# Side-chain replacements in a nanobody against HypA

The starting nanobody lay across a helical face of hydrogenase maturation factor HypA, from Nguyenibacter vanlangensis, and reached around it with its CDR3 loop.

Target: MHEMSLAENLLALIEEESRKQGFRCVHTVTVAIGVLGPVEPMALQFCFAAVARGTLAHKARLQIETVPANGFCPDCGYTGSVTEWHQDCPRCALANLVVTGGDDFFLTGLEVI

Starting nanobody: QVQLVESGGGLVQAGGSLRLSCAASGRTDGIYQMGWFRQAQGKEREFVATINMRNGYTYYTNSVKGRFTISRDDATNTVYLQMNSLKPEDTAIYYCAALLEHWSPDGGYLENEAYWGQGTQVTVSS

Binder Q33, F37, A97 and L99, numbered sequentially along the chain, gathered around target F46. Further along CDR3, binder residues 109 to 113 ran past target H27, K59 and R61.

All structures and outcomes here came from comparing computer predictions, and none was measured. Each variant was built on the baseline, the best design up to that point.

## L110Q and E113Q

In CDR3, L110 rested against target R61, and E113 formed a salt bridge with target K59. With both changed to glutamine, the variant ranked far lower and could not be placed reliably. Losing a charge pair and a nonpolar contact could each have contributed.

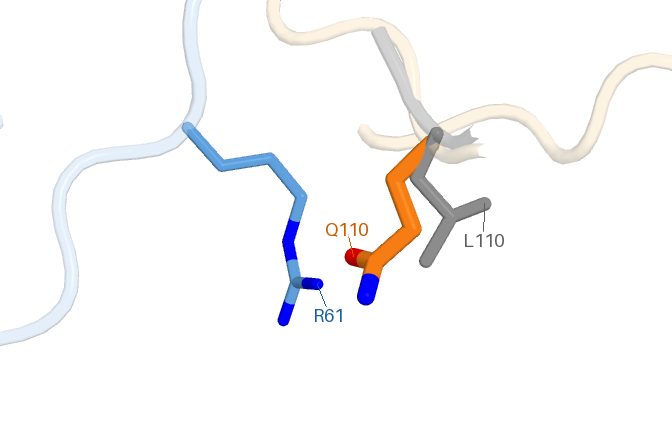
L110Q beside target R61, overlaid on the baseline pose, with the old side chain gray, the new one orange and target residues blue. These views use one predicted model apiece and draw its polar contacts as dashes; only those that persist from model to model count as bonds in the text.

## E113W

Next, binder E113 alone gave up its salt bridge with target K59, becoming tryptophan. The rank fell steeply, and the binding pose became uncertain. The position probably needed its negative charge, lacked room for a large ring, or both.

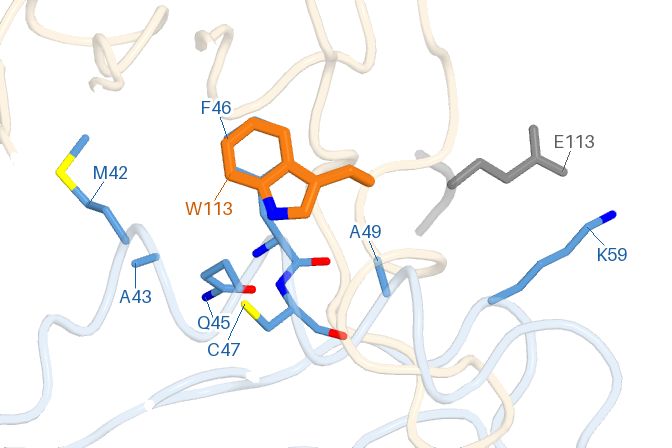
E113W overlaid on the baseline pose, with target residues including Q45, F46, A49 and K59.

## Y57N and N112M

Y57 in CDR2 had no consistent contact with HypA. N112 in CDR3 touched target R61 and made a backbone-to-backbone hydrogen bond with target K59. Replacing them with asparagine and methionine gave a variant that ranked higher and became the baseline.

Binder N57 stayed clear of the target, and M112 kept both contacts. Binder Q33 gained a hydrogen bond to target Q45, and binder F37 reached target C47. Methionine may have suited the nonpolar stem of the arginine, but neither replacement was tested alone.

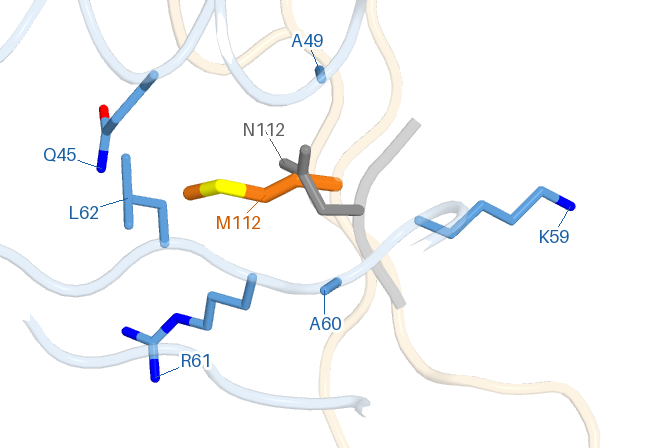
N112M among target Q45, A49, K59, A60, R61 and L62.

## Q33V and L110W

Q33 in CDR1 lay against target M42 and F46, hydrogen bonding to the M42 backbone and to Q45. It became valine, while binder L110, next to target R61, became tryptophan. This pair ranked far below the baseline.

Both new side chains kept their packing partners, but valine could make neither hydrogen bond, and binder F37 lost target C47. The missing bonds or the bulk at 110 may have been responsible.

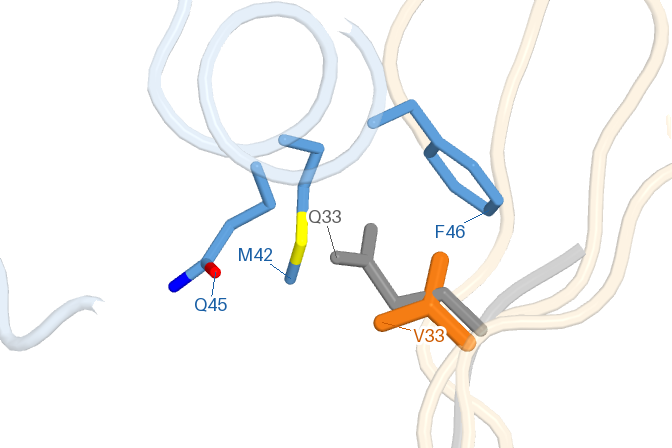
Q33V with target M42, Q45 and F46.

## Y59Q and E111M

Binder Y59, which covered target E40 and M42, became glutamine, and binder E111, alongside target K59, became methionine. The rank hardly moved, so the baseline stood.

Binder Q59 only grazed target E40, M111 still met target K59, and Q33 lost both hydrogen bonds. New framework contacts perhaps compensated: binder E44 bonded to the backbone of target S5, and binder W116 met target F46.

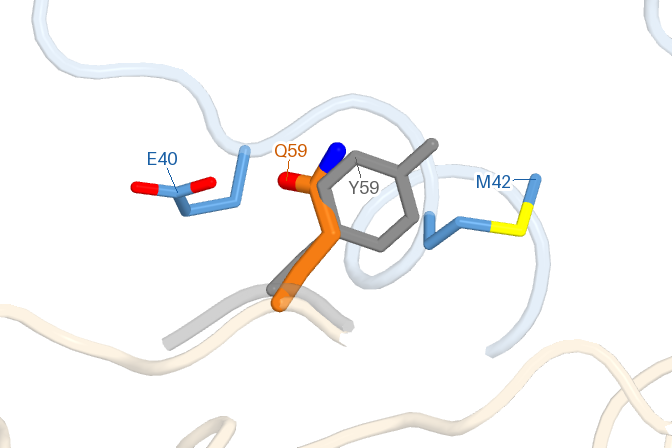
Y59Q with target E40 and M42.

## Y109D and L110Y

Binder Y109 leaned on target H27 and I113, and its neighbor L110 on target R61. Aspartate and tyrosine in their places ranked much lower, leaving no dependable pose. Aspartate offered little of the old ring's packing surface, and tyrosine may have crowded position 110.

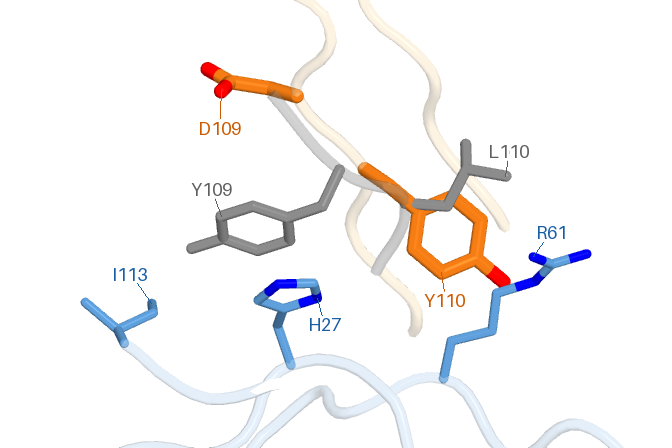
Y109D and L110Y overlaid on the baseline pose, with target H27, R61 and I113.

## E101Q and M112W

Both of these CDR3 residues met target R61: E101 through a salt bridge, and M112 through packing, beside its backbone bond to target K59. The glutamine and tryptophan variant ranked far lower, with its placement unresolved. Removing a charge and adding bulk near the same arginine were both plausible causes.

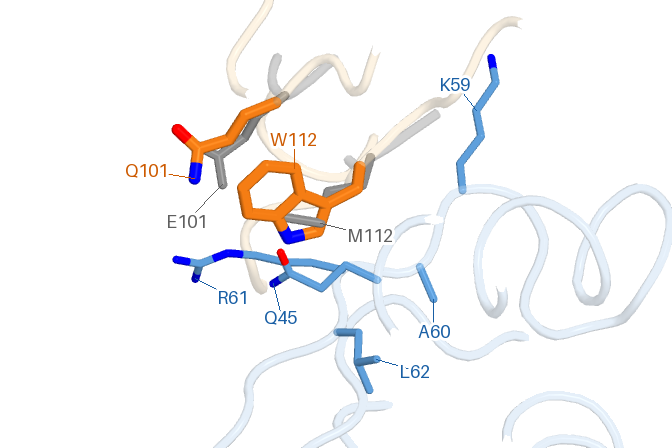
E101Q and M112W overlaid on the baseline pose, with target Q45, K59, A60, R61 and L62.

## A97W and L110E

The small binder A97, against target F46, became tryptophan, and binder L110, against target R61, became glutamate. A large drop in rank followed, and the nanobody took a different pose.

Binder W97 merely brushed target L107, and E110 found no lasting partner. Tryptophan may not have fitted where a methyl group had met F46, though the glutamate could also have mattered.

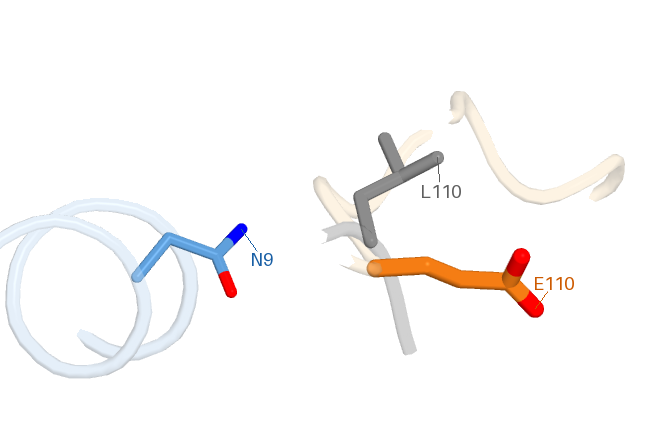
L110E with target N9, the old binder overlaid on the variant's pose.

## L99F and L110E

Here the same replacement of binder L110, beside target R61, accompanied phenylalanine at binder L99, which had touched target Q45 and F46. The variant ranked far lower and had no well-defined pose. Glutamate next to arginine looked attractive on paper, but it would have sacrificed leucine's nonpolar surface, and the ring at 99 may have crowded the helix.

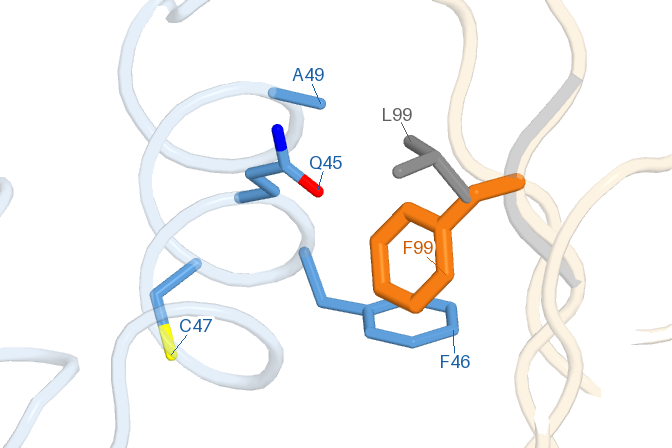
L99F overlaid on the baseline pose, with target Q45, F46, C47 and A49.

## E101K

A single replacement reversed the charge of binder E101, the salt-bridge partner of target R61. It ranked far lower, and no reliable pose emerged. Lysine presumably turned attraction into repulsion. Together with the earlier glutamine variant, this pointed to a need for an acid here.

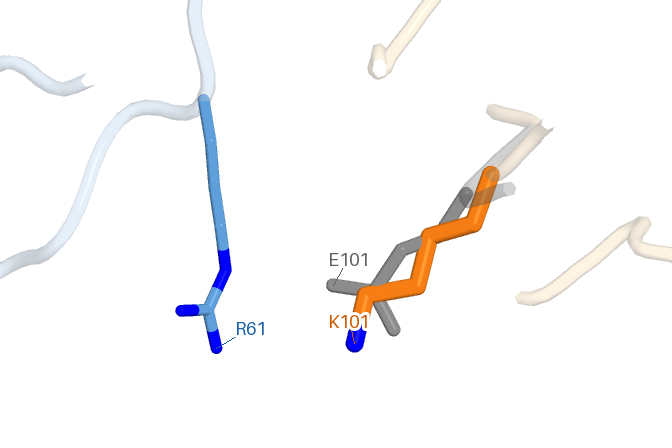
E101K overlaid on the baseline pose, beside target R61.

## Y59W and A114Y

Binder Y59, over target E40 and M42, grew to tryptophan, and binder A114, just grazing target A49, grew to tyrosine. Together they ranked lower.

Binder W59 kept the same partners, Y114 spread over target F46, A49 and A50, and framework F37 and F47 gained contacts. However, binder Q33 and L99 both lost hold of target Q45. The larger rings may have shifted the fit, and the extra contacts brought no net benefit.

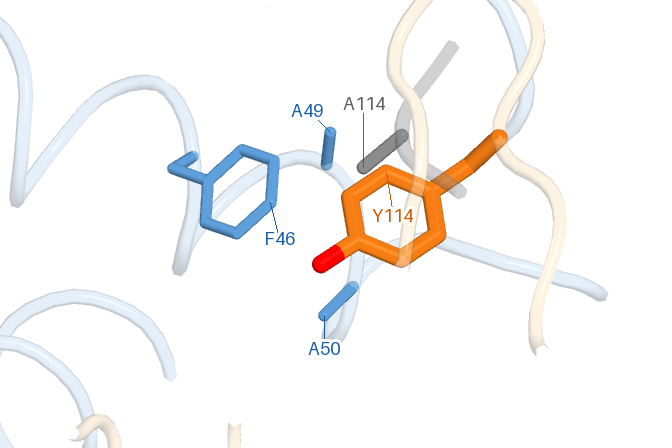
A114Y with target F46, A49 and A50.

## H102Y

H102 in CDR3 had no regular partner on the target. Tyrosine there ranked higher, and this variant became the baseline.

The new ring made only glancing contact with target K59, too little to explain the gain. It may have helped support the loop's shape.

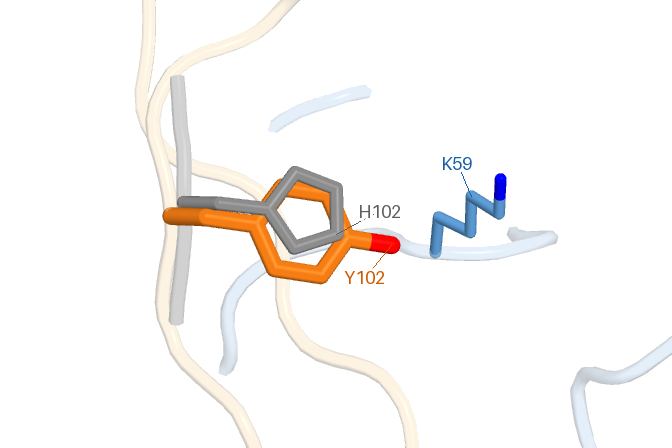
H102Y near target K59.

## Y59F and M112L

Binder Y59, on target E40 and M42, lost its hydroxyl to become phenylalanine. Binder M112, now touching target Q45 as well as R61 and the K59 backbone, became leucine. Conservative as both replacements looked, the variant ranked far lower.

Binder F59 kept its partners, and binder T50 gained target M42 and F46. Binder L112 held K59 and R61 but not Q45, and Q33 lost both hydrogen bonds. Those bonds had vanished before without a drop, so leucine's branching or the missing hydroxyl may have mattered more.

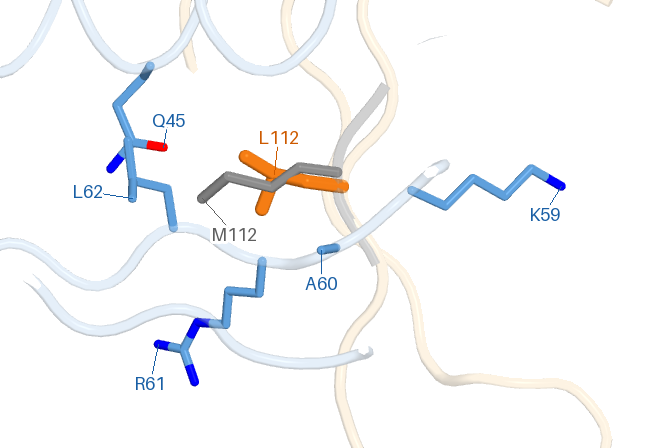
M112L among target Q45, K59, A60, R61 and L62.

## N55D

N55 in CDR2, which stood clear of HypA, became aspartate. The rank was essentially unchanged, and the baseline was kept.

Binder D55 also found no partner, although binder N52 now touched target M42. The added charge was probably too far from the target to matter.

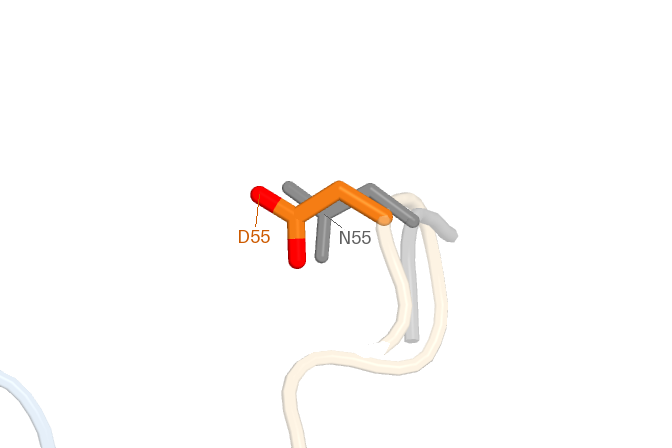
N55D, with no target residue close enough to draw.

## Y32H

Y32 in CDR1 lightly touched target M42 and Q45. With histidine in its place, the design ranked lower.

Binder H32 fell out of contact, Q33 lost both hydrogen bonds, and F37 lost target C47, while binder T50 and W116 gained target F46. The effect seemed indirect, perhaps a change in how CDR1 sat.

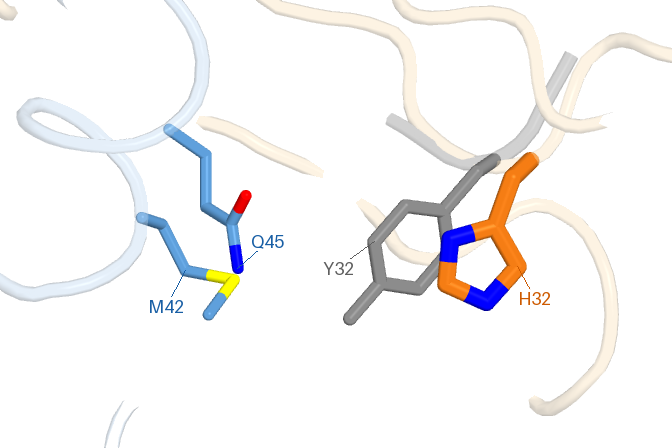
Y32H with target M42 and Q45.

## Y32Q and A114I

Binder Y32, at the edge of target M42 and Q45, became glutamine. Binder A114, whose backbone now hydrogen bonded to target R53, became isoleucine. This variant ranked higher and took over as the baseline.

Binder Q32 made no consistent contact, whereas I114 settled against target F46, A49 and A50. Binder F37 gained target M4, and binder F47 traded target E40 for E3 and C47. Hydrogen bonds to target R53, Q45 and S5 disappeared. Isoleucine may have filled the nonpolar patch more comfortably than tyrosine had, but its effect could not be separated from that of Y32Q.

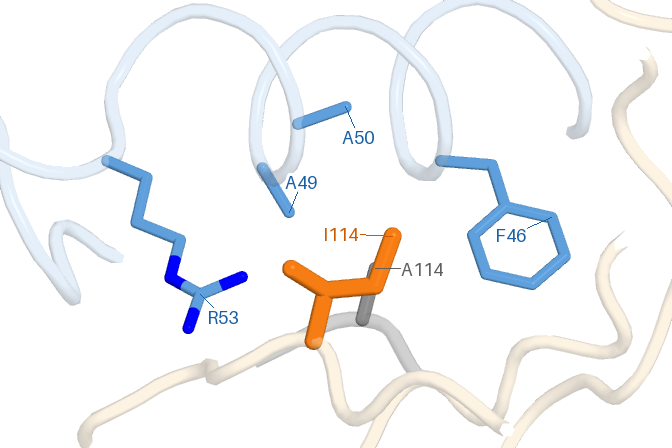
A114I with target F46, A49, A50 and R53.

## L110P and M112E

Binder L110 and M112 both lay against target R61, with M112 also bonded to the backbone of target K59. As proline and glutamate they ranked about level with the baseline, which was retained.

All those contacts survived. Binder E112 added hydrogen bonds to target Q45 and the L62 backbone, and binder Q33 regained Q45. These gains may have been offset by the cost of burying a charge, or by the proline.

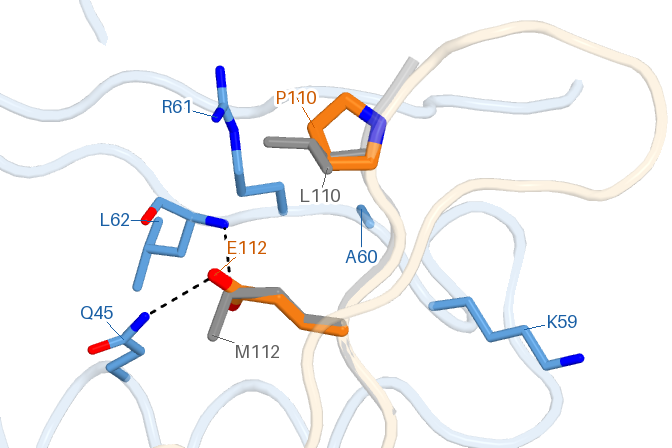
L110P and M112E among target Q45, K59, A60, R61 and L62.

## G108S

G108 in CDR3 made no lasting contact with HypA. Serine left the rank about where it was and was not carried forward. It too stayed off the target, suggesting that the loop had room for a small side chain here.

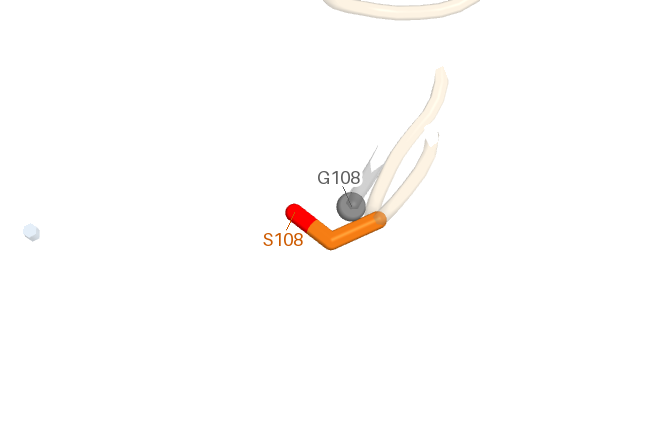
G108S, with no target residue within drawing range.

## What this target wanted from a binder

The best design carried Y32Q, Y57N, H102Y, N112M and A114I. It ranked far higher than the start, and its interface was predicted with confidence.

Final nanobody: QVQLVESGGGLVQAGGSLRLSCAASGRTDGIQQMGWFRQAQGKEREFVATINMRNGNTYYTNSVKGRFTISRDDATNTVYLQMNSLKPEDTAIYYCAALLEYWSPDGGYLEMEIYWGQGTQVTVSS

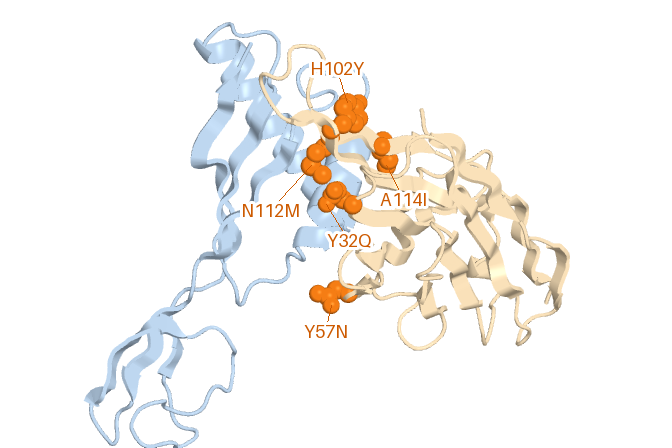
The final complex, with the target pale blue, the binder pale orange and side chains that differed from the start as orange spheres.

The predictions favored a close nonpolar fit around target F46, supplied by binder F37, T50, A97, L99 and I114, with Q33 also bonding to the backbone of target M42. Binder F47 and Y59 extended the contact to target E3 and A43. Variants with large rings at 97, 99 or 114 ranked lower, though each carried a second replacement.

The clearest preferences, each backed by a single replacement, were to keep the acids at binder 101 and 113, opposite target R61 and K59, and to use tyrosine over histidine at 102. Between those acids, the predictions favored keeping binder Y109 against target H27, a compact nonpolar residue such as leucine or proline at 110, and an unbranched one such as methionine or glutamate at 112, with its backbone bonded to target K59. Those readings rested on paired replacements and were less certain.

The changes to avoid were charge reversal opposite target R61, loss of the salt bridge to target K59, and bulky rings in the closely fitted parts of CDR3.